# Minibinder substitutions against Apatococcus peptide-methionine (S)-S-oxide reductase

The target was peptide-methionine (S)-S-oxide reductase from Apatococcus.

Target sequence: MASNGNVPSNLETATFGMGCFWSPDATFSKVEGVVKTSVGYTGGSNPEPTYNSVCSNDGHTEAIKVVYDPSKVSYEQLLKTFITHHDPSRASGKAQYKSGIWTHDESQEAAARKVLQDYTDSHNGKQVATSVEPAGAWHDAEDYHQKYYVKETASTMI

Starting binder: GKEEVREAYLFYLELLEKAVKKEDKKSAIAIALGLISVVMYYDYDEEIDRKIMLLASYIFKFFFEPASKEEVLERIRELKKELRQ

A model of the two together, with the target as the first chain:
């Protein structure tokens, strides 16, 4: 039976930590097929993180959540953007800046682990610091952290 | 080591203070990102590093909520004092 006039949205979500979350917001928002980006905190246990609590090492990581149209961009293409726009082999001592992939299903986990293995293979066995773990609770960062590249562009036009 | 990080922090904070006083948004944001990149990869001091991370967020606040300029300058001055002792 055909649905009653609704066509479900075929959007998917990818979640990445790749250091300070200001740069990734600009990087991913430019990718064709990316519908929405937001920056936030994930991976820790604090149920109400703030920038202050994350800076005080509450266990959360600064991350970007990428909502995308899989008919226009693949998860594998987003993984390529992730791997090429930071150094996945360089560990931060701070959870806030952890390199990480938070996967939303088994297909994403398999693709993530393959991309990281390919990185190691193509870099003479260089070990990655990037974690791969199931996506958990997501907490949007404060409004003034969202859309950094738009705010910077506006301020430089003065 | 740690002495080189301290010197880098002091250098960037001097430049940041000048940029904030001149309300040079582009320079202030670029300098704040430079500070964050040091914090991301070097462990200098847990409390100082935290204050630098908070300061970077206040640079955004200053340029989108201008009433906080003096708060940003005070935080820069206090960090410089702590780094110099």
């Amino acid at each position: 039976m055909a649905s009653n006039g609704n066509v479900p949205s075929n959007l998917e979500t990818a979640t990445f930590g790749m250091g300070c979350f200001w740069s990734p917001d600009a990087t991913f928002s430019k990718v064709e097929g990316v519908v929405k980006t937001s920056v936030g905190y994930t991976g820790g246990s604090n149920p109400e993180p703030t920038y202050n609590s994350v800076c005080s090492n509450d266990g959360h990581t600064e991350a970007i959540k990428v909502v995308y149209d899989p008919s226009k961009v693949s998860y594998e293409q987003l993984l390529k953007t992730f791997i090429t726009h930071h150094d996945p082999s360089r560990a931060s001592g701070k959870a806030q800046y952890k390199s990480g992939i938070w996967t939303h299903d088994e297909s994403q986990e398999a693709a993530a682990r393959k991309v990281l293995q390919d990185y190691t293979d193509s870099h003479n066995g260089k070990q990655v610091a990037t974690s791969v773990e199931p996506a958990g609770a997501w907490h949007d960062a404060e409004d003034y952290h969202q859309k950094y590249y738009v705010k910077e562009t506006a301020s430089t036009m003065i | 080591g740690k002495e080189e990080v301290r010197e880098a922090y002091l250098f960037y904070l001097e430049l940041l203070e000048k940029a904030v006083k001149k309300e040079d948004k582009k320079s202030a944001i670029a300098i704040a990102l430079g500070l964050i990149s040091v914090v991301m990869y070097y462990d200098y001091d847990e409390e100082i590093d935290r204050k630098i991370m908070l300061l970077a967020s206040y640079i955004f606040k200053f340029f989108f909520e201008p009433a906080s300029k003096e708060e940003v300058l005070e935080r820069i001055r206090e960090l410089k004092k702590e780094l110099r002792q």

All structures and effects on binding were predicted by computer, and none was measured.

Mutant 1. Binder Leu33, which lay against target Trp22, was changed to Met, and Lys61, which touched target Tyr144, to Ile. The pair underperformed the starting design in silico. The mutant could not be placed reliably on the target, so there were no contacts to explain the loss.

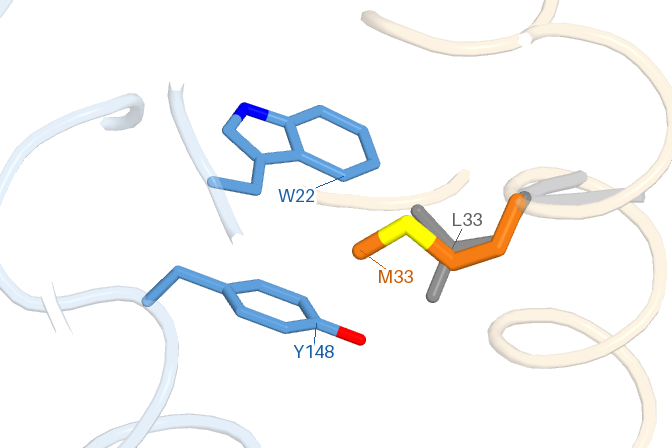
Leu33 to Met overlaid on the earlier design's pose, with the old side chain gray, the new one orange and target Trp22 and Tyr148 blue. These views use one predicted model apiece and draw its polar contacts as dashes; the discussion ignores those that don't recur across predictions.

Mutant 2. Asp43 to Glu lengthened a binder loop residue that formed a salt bridge with target Lys94, while Leu54 to Phe enlarged a helix 3 residue touching target Tyr51, Asn52 and Cys55. The result was a predicted loss. No dependable complex emerged, and neither substitution could be blamed individually.

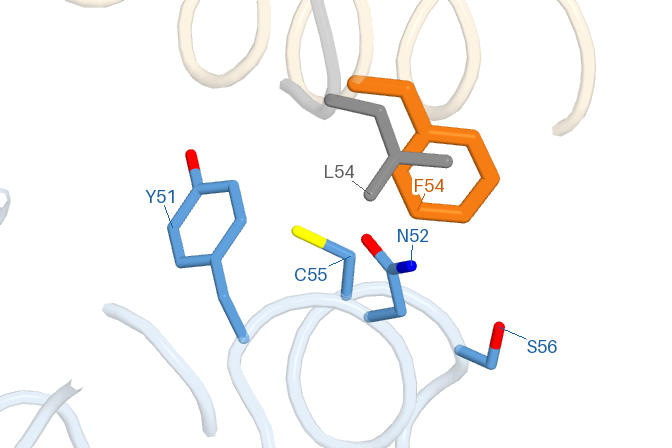
Leu54 to Phe, with target Tyr51, Asn52, Cys55 and Ser56.

Mutant 3. The binder received Tyr41 to Arg and Arg50 to Gln. The tyrosine had rested against target Arg90, and the original arginine against target Cys55 and Ser56. A large predicted loss followed, leaving the starting sequence as the working design. A new positive charge near target Arg90 may have been unfavorable, but the binding mode was uncertain and the two effects were not separated.

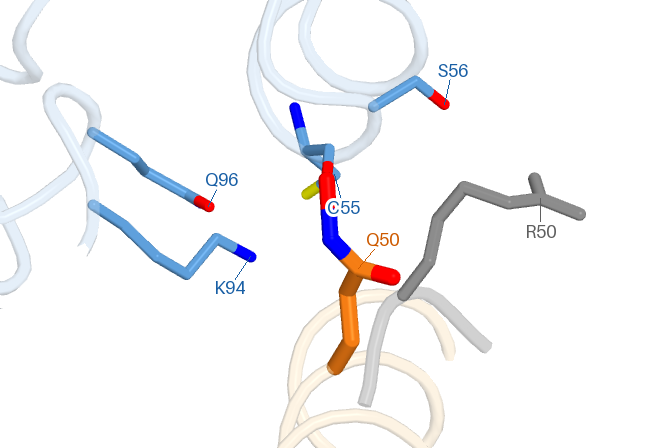
Arg50 to Gln, with target Cys55, Ser56, Lys94 and Gln96.

Mutant 4. Met53 to Ser shortened a side chain on binder helix 3 that touched target Cys55, Lys94 and Tyr97. This mutant outperformed the start in silico and became the working design. Ser53 kept the backbone hydrogen bond to target Tyr51 and added a hydrogen bond to target Tyr97. Binder Val39 also reached Tyr97, while binder Met40 lost its backbone bond to target Ser92. A polar partner for the tyrosine probably suited this site better than nonpolar packing alone.

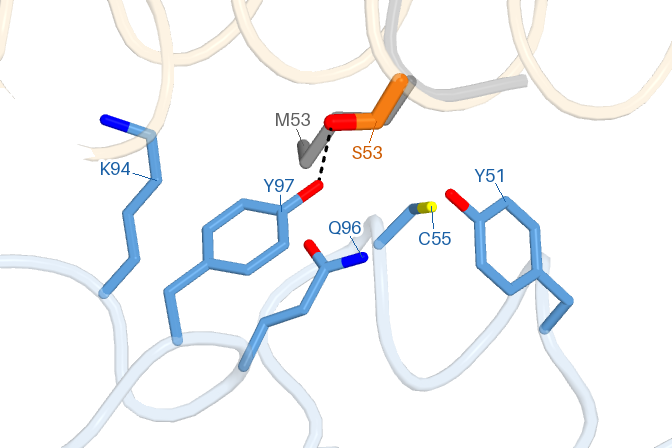
Met53 to Ser, with target Tyr51, Cys55, Lys94 and Tyr97.

Mutant 5. Leu33 to Met was tried alone, where binder helix 2 met target Trp22. Predicted binding was essentially unchanged, and the substitution was not kept. Methionine covered the same ring, apparently as an equivalent hydrophobic partner. This cast suspicion on Lys61 to Ile in mutant 1, although the background differed.

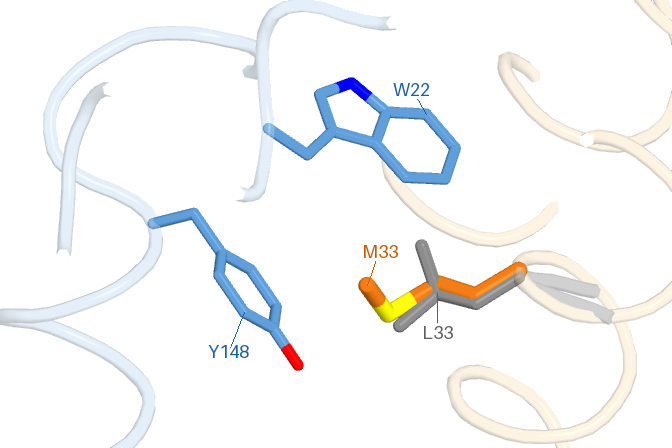
Leu33 to Met, with target Trp22 and Tyr148.

Mutant 6. Leu54 to Ser put a small polar group where the binder had contacted target Tyr51, Asn52 and Cys55. In silico, it underperformed the working design by a wide margin. No reliable binding mode was found. A hydroxyl may have suited this patch poorly, or a second consecutive serine may have weakened the helix.

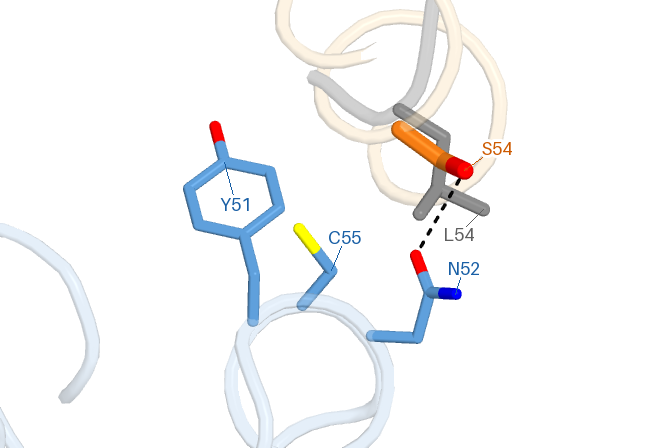
Leu54 to Ser, with target Tyr51, Asn52 and Cys55.

Mutant 7. Ile36 to Val trimmed a binder side chain lying on target Cys20 and Tyr97, and Arg50 to His replaced the one along target Cys55 and Ser56. Together they caused a large predicted loss. Shorter side chains might have left gaps at either site, but the modelled complex was too uncertain to tell.

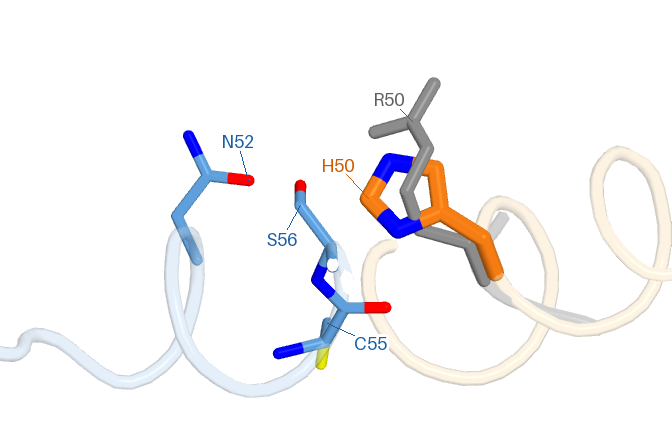
Arg50 to His, with target Asn52, Cys55 and Ser56.

Mutant 8. Ser57 to Gly removed a side chain on binder helix 3 that sat against target Tyr51. It brought a predicted gain and was carried forward. Gly57 only grazed target Tyr51 and Tyr144, and binder Leu54 lost its contact with Tyr51. The contacts did not explain the gain, though removing the serine may have eased crowding beside the aromatic rings.

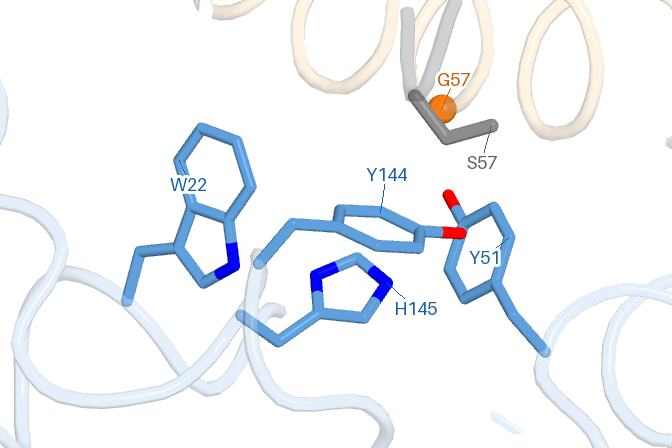
Ser57 to Gly, with target Trp22, Tyr51, Tyr144 and His145.

Mutant 9. Binder Ser53, which touched target Cys55 and hydrogen-bonded to target Tyr51 and Tyr97, was changed to Arg. The mutant matched the working design in silico, so serine stayed. Arginine made new hydrogen bonds to the target's Asn57, Gln96 and Cys55 backbone, but brought its charge close to target Lys94. Repulsion and the cost of ordering a long side chain may have cancelled the extra bonds.

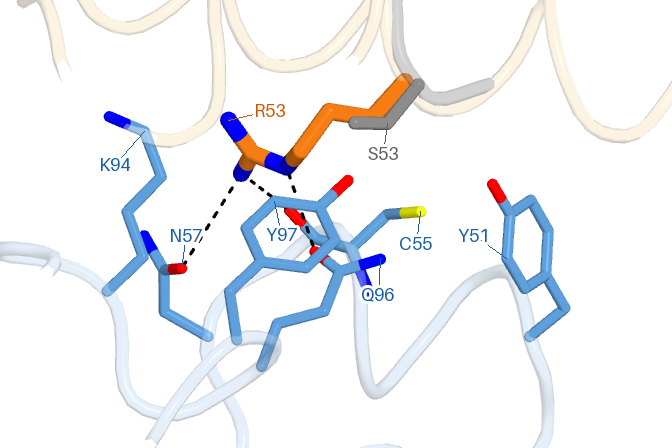
Ser53 to Arg, with target Cys55, Asn57, Lys94, Gln96 and Tyr97.

Mutant 10. Phe60 to Leu, at a binder position touching target Trp22, was paired with Pro66 to Lys, in a loop with no consistent target contact. The pair outperformed the working design in silico, and both were kept. Leu60 retained Trp22 and also reached target Tyr144 and His145, whereas Lys66 found no lasting partner. Leucine plausibly fitted this aromatic cluster better than a rigid ring, although the loop substitution could have contributed indirectly.

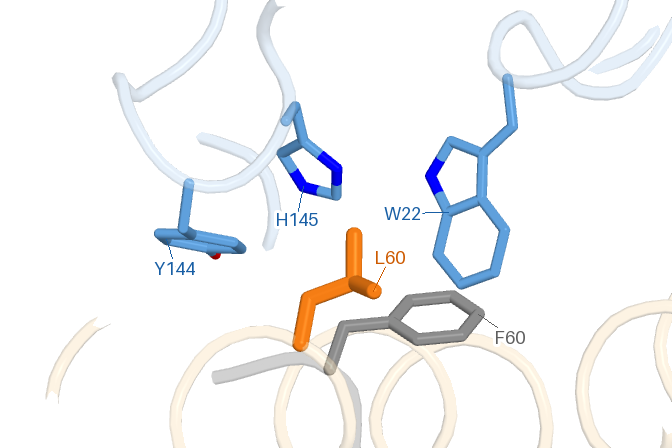
Phe60 to Leu, with target Trp22, Tyr144 and His145.

Mutant 11. Lys25 to Met replaced a residue on binder helix 2 that lay against target Glu152 and hydrogen-bonded to the backbone of target Lys151 and Glu152. There was no appreciable predicted change, and lysine was retained. Methionine gave up those bonds and leaned on Lys151, suggesting that the bonds added little or that packing compensated.

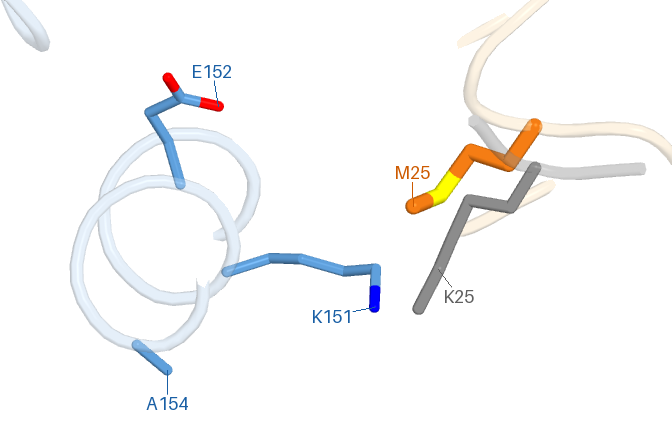
Lys25 to Met, with target Lys151, Glu152 and Ala154.

Mutant 12. Asp49 to Glu and Glu65 to Arg were made on binder helix 3. Asp49 had formed a salt bridge with target Lys94, while Glu65 had touched target Tyr144 near the like charge of target Asp143. The predicted effect was neutral, and neither was adopted. Glu49 preserved its bridge, but binder Asp43 lost its own to the same lysine, and Arg65 made no stable contact. Any relief of repulsion may have been offset by those losses.

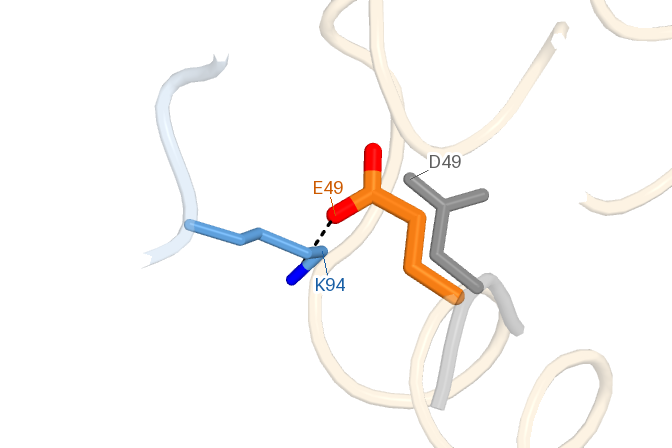
Asp49 to Glu, with target Lys94.

Mutant 13. Arg50 to Phe placed an aromatic ring where the binder ran along target Cys55 and Ser56. It underperformed the working design in silico. Phenylalanine touched the same residues, and the binder even added contacts elsewhere, so the contacts did not account for the loss. Arginine's charge or flexibility may have mattered at this fairly polar patch.

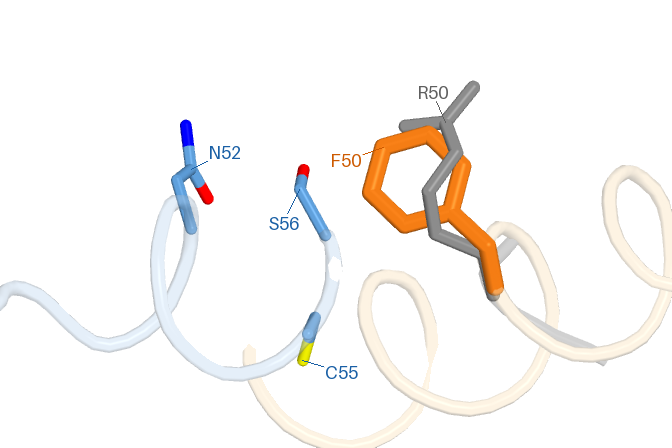
Arg50 to Phe, with target Asn52, Cys55 and Ser56.

Mutant 14. Lys26 to Ala and Leu54 to Ala cut back two binder side chains, the first touching target Glu152 and the second target Asn52 and Cys55. Predicted binding held level, and the working design stayed as it was. Both alanines made only glancing contact. Leucine's bulk thus seemed dispensable here, pointing to polarity or helix weakening in mutant 6, although the binder had since acquired Gly57 nearby.

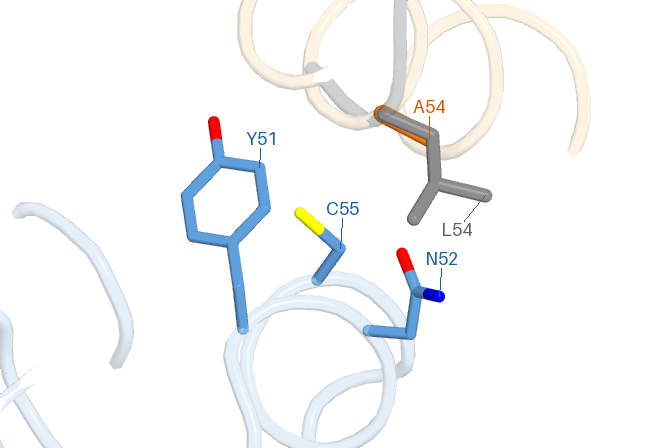
Leu54 to Ala, with target Tyr51, Asn52 and Cys55.

Mutant 15. Ile36 to Tyr was combined with the reversion Ser53 to Met. The binder's isoleucine had contacted target Cys20 and Tyr97, and its serine target Tyr51, Cys55 and Tyr97. The predicted loss was large. Tyr36 lost Cys20 and scarcely reached Tyr97, while Met53 resumed its earlier packing without the hydrogen bond to Tyr97. The reversion probably undid the gain of mutant 4, and a poorly fitting ring may have added to the cost.

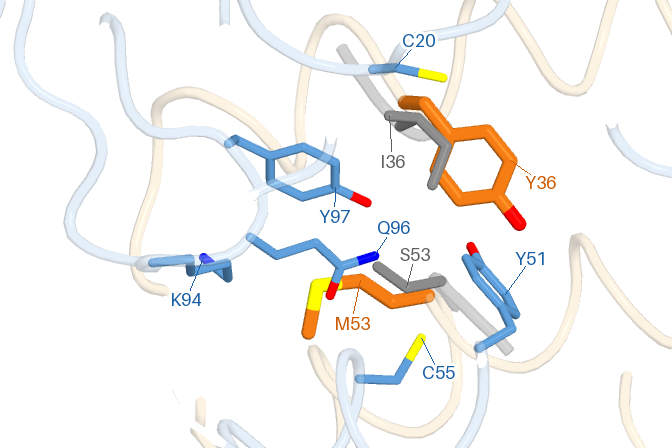
Ile36 to Tyr and Ser53 to Met, with target Cys20, Tyr51, Cys55, Lys94 and Tyr97.

Mutant 16. Leu33 to Met and Met40 to Thr were combined on binder helix 2, where the leucine touched target Trp22 and the methionine target Gly19, Cys20 and Tyr97. A predicted gain made this the working design. Met33 spanned target Trp22 and Tyr148, while Thr40 kept Tyr97 and formed a backbone hydrogen bond to target Ser92. Binder Val39 gained a backbone bond to target Lys94 and contact with Tyr97, and binder Tyr42 bonded to target Arg90. Since Leu33 to Met had been neutral earlier, threonine was the likelier contributor, but it was never tested alone.

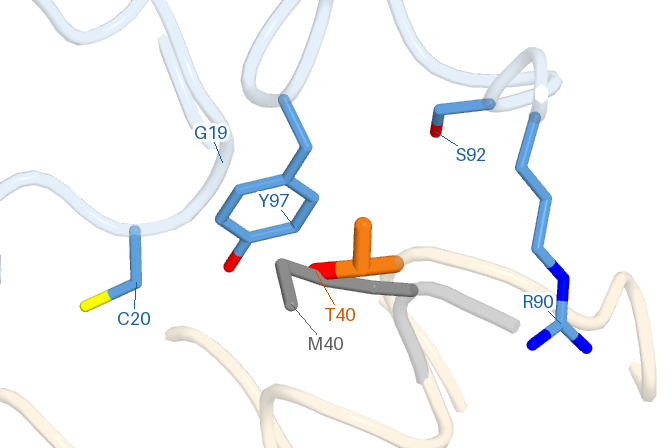
Met40 to Thr, with target Gly19, Cys20, Arg90, Ser92 and Tyr97.

Mutant 16 was the best design overall and far outperformed the start in silico. It carried Leu33 to Met, Met40 to Thr, Met53 to Ser, Ser57 to Gly, Phe60 to Leu and Pro66 to Lys.

Final binder: GKEEVREAYLFYLELLEKAVKKEDKKSAIAIAMGLISVVTYYDYDEEIDRKISLLAGYILKFFFEKASKEEVLERIRELKKELRQ

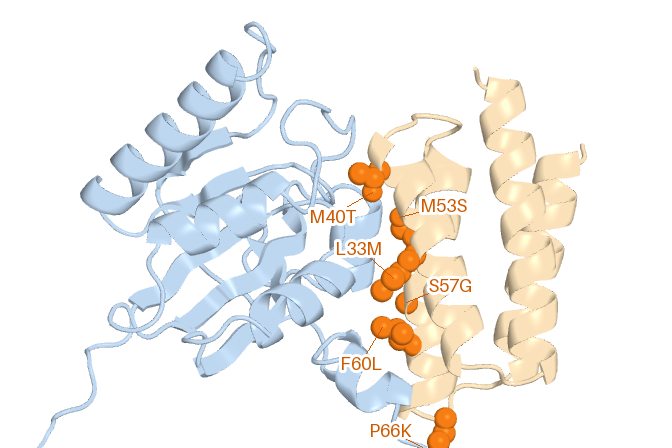
The final complex, with the target pale blue, the binder pale orange and side chains that differ from the start as orange spheres.

The predictions favored a binder that covered target Trp22 and its aromatic neighbors with nonpolar side chains, including Ile29, Met or Leu at 33, and Leu60. They also favored a polar network around target Lys94 and Tyr97, with salt bridges from binder Asp43 and Asp49 and backbone bonds from binder Val39 and Thr40, alongside the packing of binder Ile36. The clearest preferences, from single substitutions in the binder, were a hydrogen-bonding side chain at 53 (Ser, with Arg no better), Gly over Ser at 57, and Arg over Phe at 50. Position 54 accepted nonpolar Leu or, in a later pair, Ala.

The binder substitutions to avoid on this evidence were Ser at 54 and Phe at 50. Less certainly, because they came in pairs, the predictions also disfavored other replacements of Arg50, Val or Tyr at 36, Arg at 41, Ile at 61, and Glu43 combined with Phe54. Extra contacts alone did not ensure a predicted gain, and every step that brought one included a smaller side chain at the interface.